# Mutations at the interface of a nanobody and a Bradyrhizobium beta helix protein

The target is the right handed beta helix domain-containing protein from Bradyrhizobium.

Target sequence: MTITRPGAVIENVIINGTLSVKAANVTIKNCIIQNFGWWGIEGEGAANLRIENCDIIGPGAKAASNSAILGSGTFVGNDIRGVTIGIQTTDGASTIRDNYIHDLASGVADPHYDGITVLGRQNQVVIEHNTISVPNDHGTAAVFIKNDFGPIDDVVVRNNLMYGDPSYAMYVAAITPNGTITNVVIENNYIERGAYGYIAVENSKPIIRNNVEWNNHVDPIPYPR

Starting nanobody, numbered sequentially along the chain: QVQLVESGGGLVQPGGRLRLSCAASGFDFGGYIMQWYRQSPGTERELVAAISFGGHLKDYGDSVKGRFTISRDNAKTTVYLEMNSLKPEDTATYYCSASFGFDEYWGRGTQVTVSS

The predicted pose of the binder on its target:
């Protein structure tokens, strides 16, 4: 299904296959998106995209390095599962709030398990109040920040619950020639230690403060979903 | 097995044009940023062009902007570099690259030589 009308509102429907957004100011809310290949909602380059209170259900062990959401915009209150990457962002600003990202795909031939990715050419990214679980089956991170497609500036990661057993709960890695990572703040999160640590930092200087260790067997879930 | 195979290089006169292709196999192509790099002997490898997963976002090195165009065909798992108004300074080995996360795949390169 492809949306080409600016300002379109897609609500209260079940969509089988990729939902492609090729217009500005599109809102997708209270939908179920399922039975898709590489992307659940593909909105790369769509200005002011809003995705609210959707269930996005990936194909599971189907081959593809996939995301439930590809693009930039406002992504609020979504329940995302069965994908290798929950929310995959490049370019521009995003607000990613109140999402539940869980039960990521397993046994995929190309196993990049990430909750939320910030992959470059971006500024004004807010990742707050999300619950993100990354399993220990080749998981990479709950929040993965890397300059793959360009520079990254002004990122706030706050008040999230990040748990499971990835390599690290977060990465902030400027390890490509494609620009710098600057003005990243990681604060007030509940974080379970990954296999190698909490936050991996390379060629960047994030402000890391007031984060709390979370133990998923004994600690209460700090946020309602 | 992951493979990236570049083709379309060769010898061309200044002001000429070439189209490079990079055929990809062995990985989920649509989930990767695709890039072209180039390197001349004695220099560092430099980014020429990059294209996002869906092909909507493109970026270019300053020295090629306006002359080169990157594109991808996800159905054919192929990325292209259209090179116009070629200059002697464009002489290099051109490499196709696929990246996402910590996965980074490289082709063996194709030679482009621009000389009178």

All structures and effects on binding described here are computational predictions rather than measurements.

## The binder loops at target H112, S65 and E44

The first design changes F to Q at position 100, in CDR3, and predicted binding is greatly improved. The phenylalanine rests against target I85, H112 and L119. Glutamine concentrates on H112, lying against it and hydrogen bonding to it through both side chain and backbone, while binder F29 gains contact with target W38. The histidine appears to favor a polar partner over a hydrophobic ring. Q100 is carried forward.

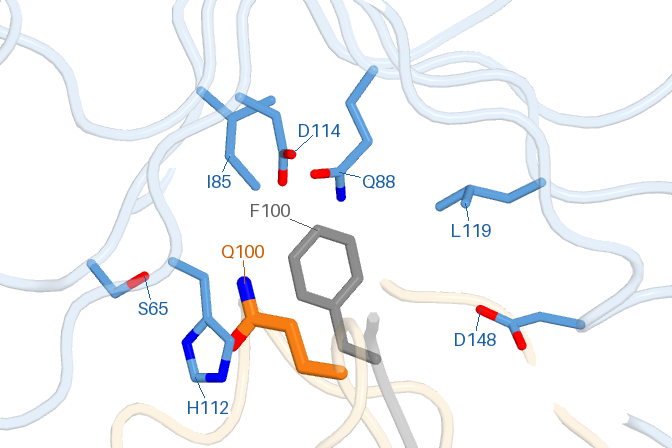
F to Q at position 100, with the old side chain in gray, the new one in orange and target residues, including I85, H112 and L119, in blue. Each close-up shows one of several predicted models, with close polar atoms joined by dashes; the discussion ignores those that don't recur across predictions.

Adding G to M at position 31, in CDR1, raises predicted affinity. Glycine has no stable contact here, whereas methionine lies along target W38, S65, N66 and S67. Nearby, binder D28 gains hydrogen bonds to target W38 and S65. The long, flexible side chain probably fills vacant space against these loops, and M31 joins Q100 in the best design so far.

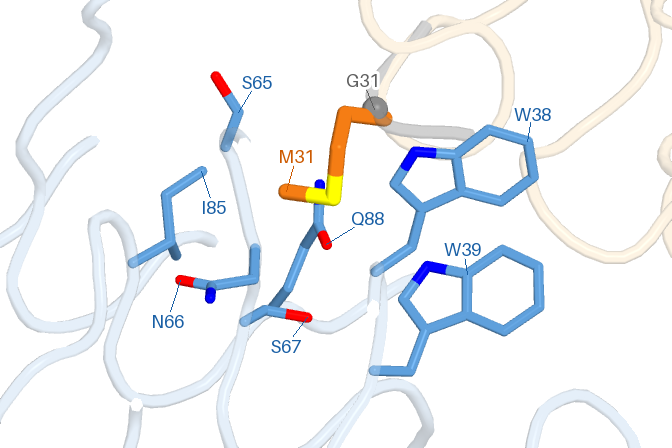
G to M at position 31, with target W38, S65, N66 and S67.

In CDR2, G to E at position 54 reduces predicted binding. The backbone hydrogen bond to target E44 survives and the glutamate adds one to target W39, but it also presses against the negatively charged target E42. Binder D28 and F29 meanwhile lose their hold on target W38. Charge repulsion plausibly outweighs the added bond, and the mutation is discarded.

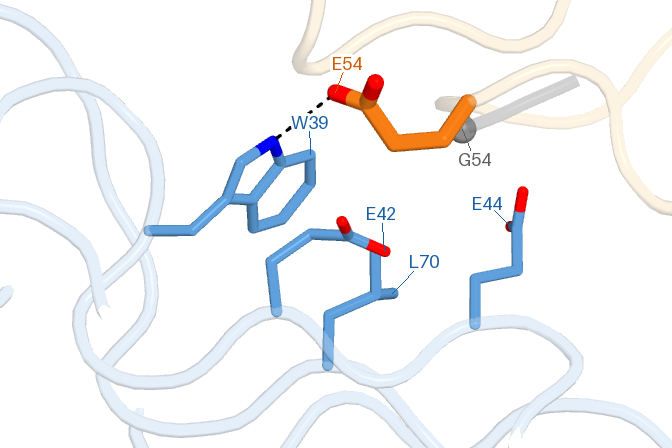
G to E at position 54, with target W39, E42 and E44.

With D to P at position 103, in CDR3, predicted affinity falls. The aspartate touches and hydrogen bonds to target H112, although it sits close to the like charge of target D110. Proline makes no lasting contact, and several interactions shift elsewhere, including the loss of the bond from binder G30 to target W39. Giving up H112, or constraining the loop backbone, may cost more than removing the repulsion saves. D103 stays.

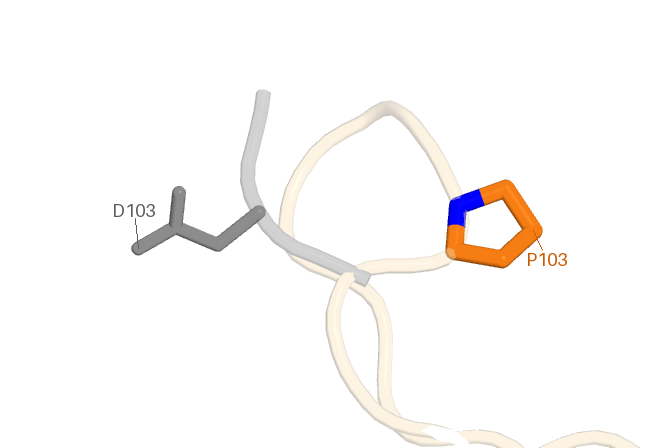
D to P at position 103, with the old binder laid onto the new pose and no target residue near enough to draw.

## The surface around target W38 and L70

Mutating D to S at position 28, in CDR1, leaves predicted binding essentially unchanged. Aspartate contacts target W38, A64 and S65 and hydrogen bonds to W38 and S65. Serine retains only the bond to the S65 backbone, while its own backbone bonds to target D110. The fuller aspartate network therefore seems dispensable, but serine offers no advantage and is not adopted.

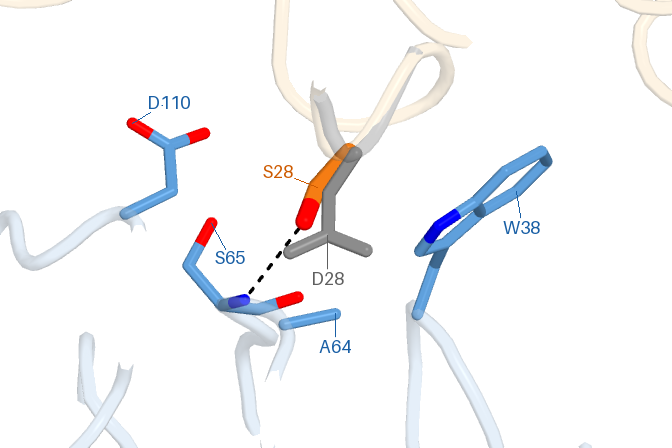
D to S at position 28, with target W38, A64, S65 and D110.

Predicted affinity also holds about level after F to L at position 53, in CDR2. The ring spans target L70, Q88 and L119, while leucine reaches only L70. A smaller hydrophobic side chain apparently suffices on this largely nonpolar patch. The best design so far keeps F53.

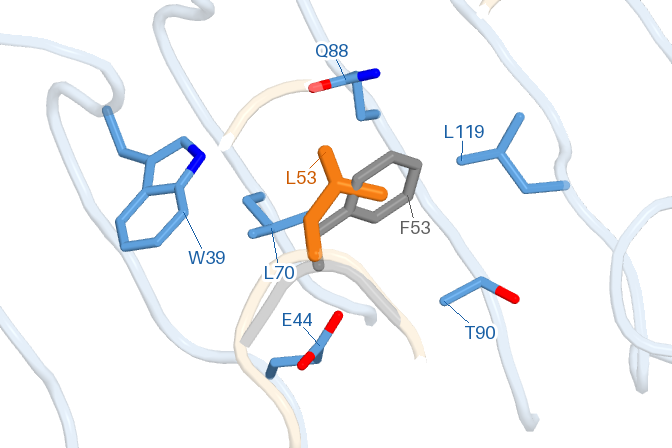
F to L at position 53, with target L70, Q88, T90 and L119.

The mutation F to I at position 29, in CDR1, sharply reduces predicted binding. Phenylalanine leans on target W38, whereas isoleucine finds no stable partner, and binder D28 loses hydrogen bonds to target W38 and S65. Since serine at position 28 gives up those bonds without penalty, they are unlikely to explain the drop. The branched isoleucine may instead disturb the shape of CDR1. F29 is retained.

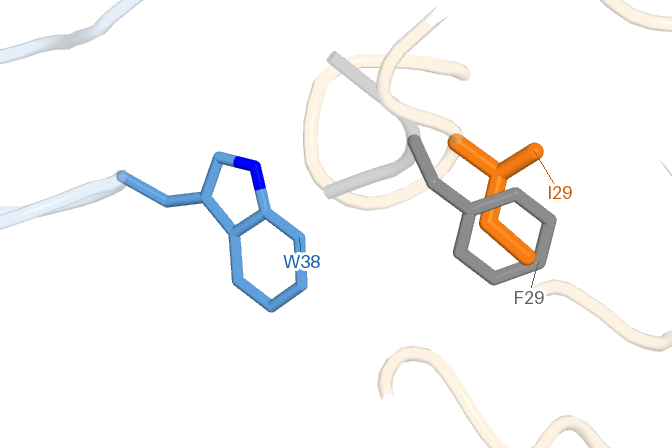
F to I at position 29, with target W38.

## Contacts near target K146, W39 and H112

When CDR3 takes S to R at position 99, predicted affinity rises. Serine makes no persistent contact, but arginine extends to target D148 and T176, and the backbone of binder D28 gains a bond to target D110. The added contact, perhaps helped by the negative charge of D148, seems to outweigh the nearness of the positively charged target K146. R99 is carried forward with M31 and Q100.

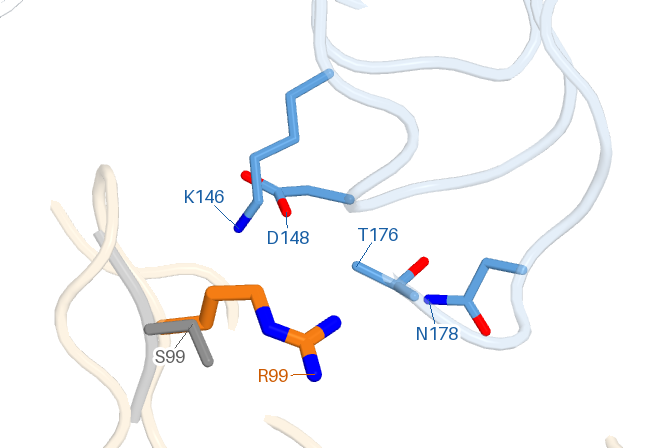
S to R at position 99, with target K146, D148 and T176.

In CDR2, G to A at position 54 improves predicted binding. Alanine preserves the backbone hydrogen bond to target E44 and nestles against target W39, E42 and E44. Binder S52 also settles against E44, and binder D59 forms a salt bridge with target R121. The contrast with glutamate suggests that this acidic site accepts a little more bulk provided it brings no negative charge. A54 enters the best design so far.

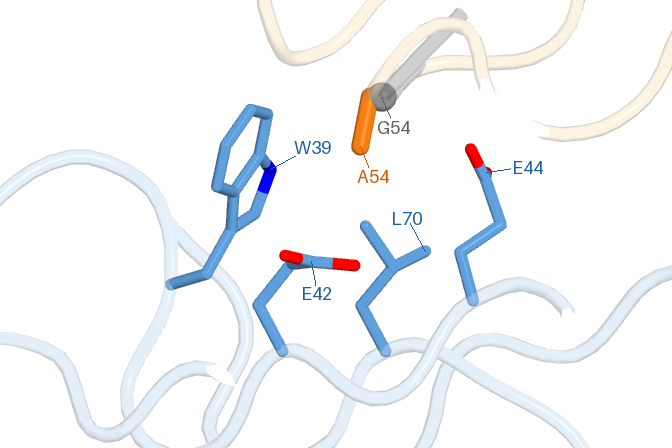
G to A at position 54, with target W39, E42 and E44.

A design with G to Q at position 30, in CDR1, shows no appreciable change in predicted binding. Glycine's backbone bond to target W39 gives way to contact with target W38 and W39 and a hydrogen bond to the backbone of target S65. Binder F29 and M31 both lose contact with W38, so gains and losses may cancel. G30 stays.

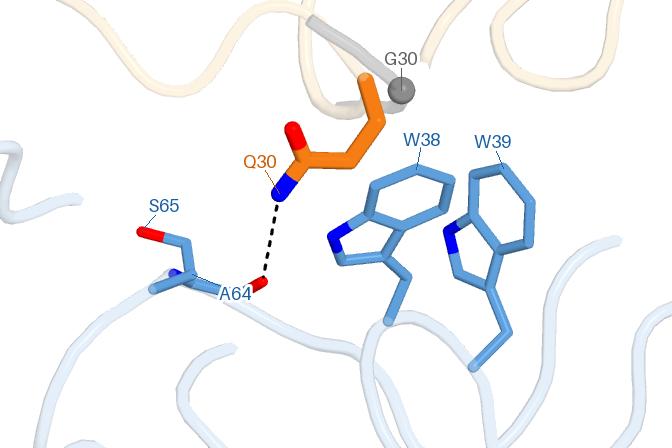
G to Q at position 30, with target W38, W39 and S65.

Changing D to Y at position 103, in CDR3, leaves predicted affinity about the same. Tyrosine removes the like charge near target D110 and rests against target H112 instead of hydrogen bonding to it. Binder Y32 gains a bond to H112 as the backbone of binder Q100 loses one. Unlike proline, tyrosine stays in touch with the histidine, which may explain why it is tolerated. It is not carried forward.

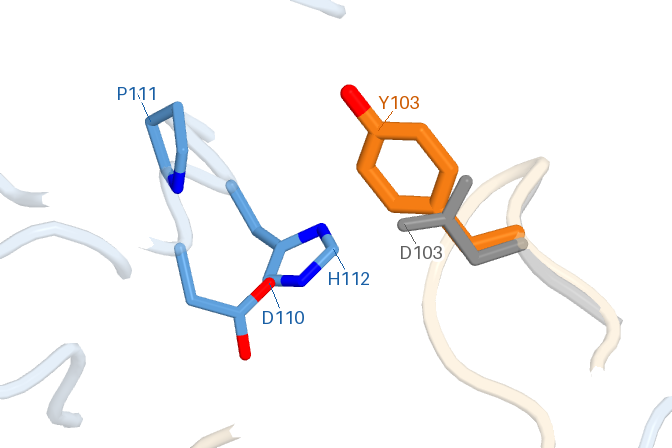
D to Y at position 103, with target D110, P111 and H112.

With G to Y at position 101, also in CDR3, predicted affinity falls steeply. The backbone bond to target K146 persists, and the tyrosine adds contacts with target I85, H112, D114 and F144, including a hydrogen bond to D114. Binder D28 and Y32, however, lose contacts with target D110. The local gains do not explain the result. The ring may crowd the interface, or the loop may need the flexibility of glycine, which is kept.

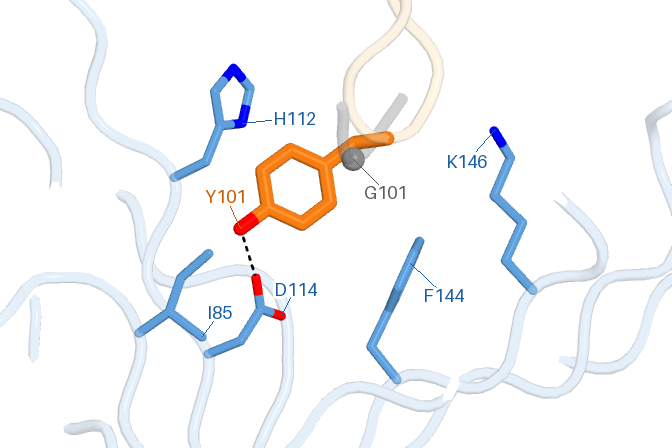
G to Y at position 101, with target I85, H112, D114, F144 and K146.

## CDR1 and the CDR2 contact with target R121

Predicted binding is effectively unchanged by G to K at position 30. Like glutamine, lysine trades the backbone bond to target W39 for contact with target W38 and W39 and a bond to the backbone of target S65. Binder F29 and M31 again lose W38, which suggests that these neighbors compete for one tryptophan. The lysine is not adopted.

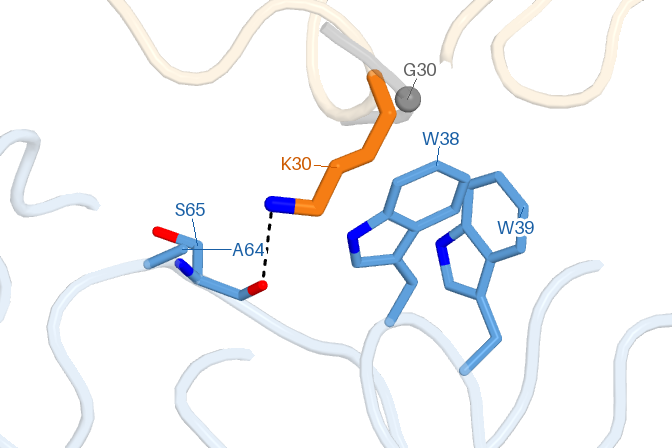
G to K at position 30, with target W38, W39 and S65.

In CDR2, K to R at position 58 makes little difference to predicted affinity. Both residues hydrogen bond to target R121 through the backbone, so the choice of basic side chain probably matters little. K58 remains.

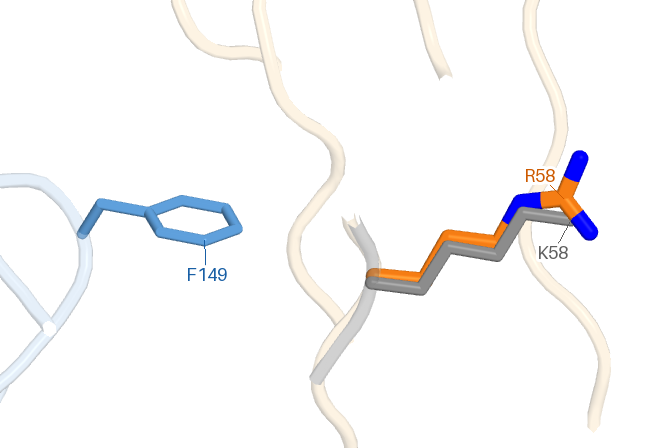
K to R at position 58, with target F149.

After G to A at position 30, predicted binding is much as before. Alanine touches target W38 and W39 in place of glycine's backbone bond, and binder F29 and M31 once more lose W38. Even a methyl group thus produces the exchange, and G30 is kept. Because all three substitutions here remove the F29 contact without penalty, the cost of isoleucine at position 29 probably has another source, such as loop structure.

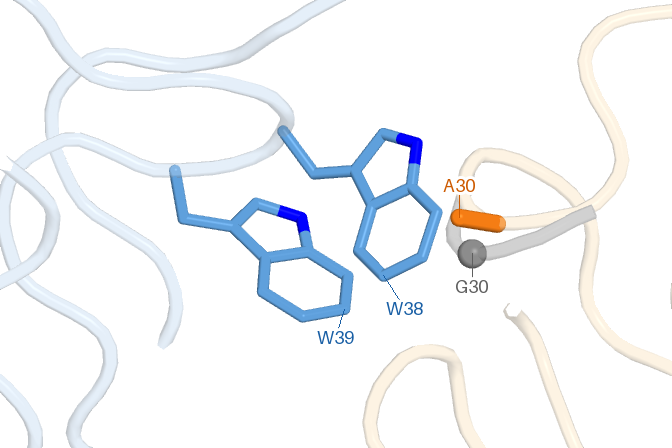
G to A at position 30, with target W38 and W39.

The mutation Y to T at position 32, in CDR1, leaves predicted affinity roughly level. Tyrosine lies against target D110 and hydrogen bonds to it, while threonine has no stable contact. Binder D28 loses its contact with target A64 and its backbone bond to D110, but also escapes that residue's like charge, which may compensate. The D110 contacts seem to contribute little on balance, and the design is not carried forward.

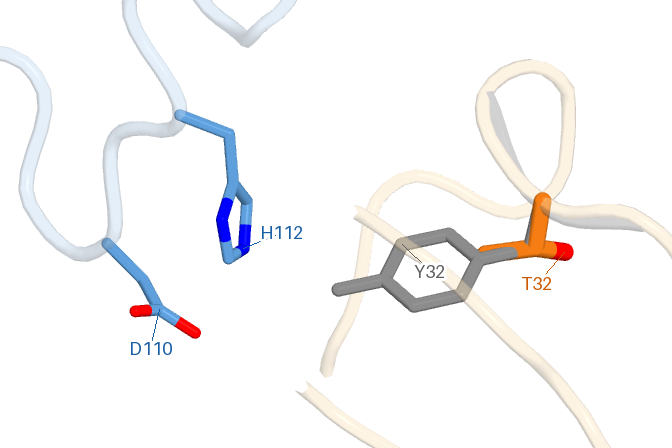
Y to T at position 32, with target D110 and H112.

## The interface as a whole

The best design overall combines M31, A54, R99 and Q100. Its predicted binding is greatly improved over that of the starting nanobody, and its interface is modelled with confidence.

Final sequence: QVQLVESGGGLVQPGGRLRLSCAASGFDFGMYIMQWYRQSPGTERELVAAISFAGHLKDYGDSVKGRFTISRDNAKTTVYLEMNSLKPEDTATYYCSARQGFDEYWGRGTQVTVSS

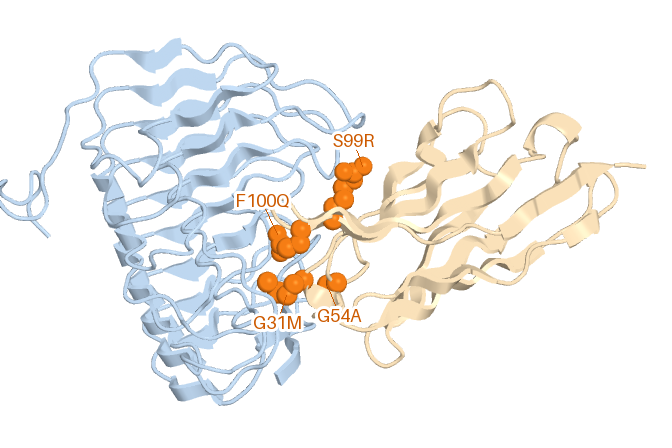
The final complex, with the target in pale blue, the binder in pale orange and the side chains that differ from the start as orange spheres.

The predictions favor a binder that engages this target through all three loops. In CDR1, they favor phenylalanine at position 29 and a long side chain such as methionine at 31, lying along target W38 and S65 to S67. In CDR2, they favor a small neutral side chain at 54, amid the backbone hydrogen bonds to target E44, with either phenylalanine or leucine at 53. In CDR3, they favor arginine at 99 reaching target D148 and T176, polar glutamine at 100 beside target H112, and glycine at 101. Binder F102 covers target F144, Y171 and I175, although its contribution is untested.

Binder positions 28, 30, 32 and 58 tolerate the substitutions tried without predicted gain, as does 103 with tyrosine. The changes to avoid are a negative charge at 54 beside target E42, proline at 103 and, above all, isoleucine at 29 or a bulky ring at 101.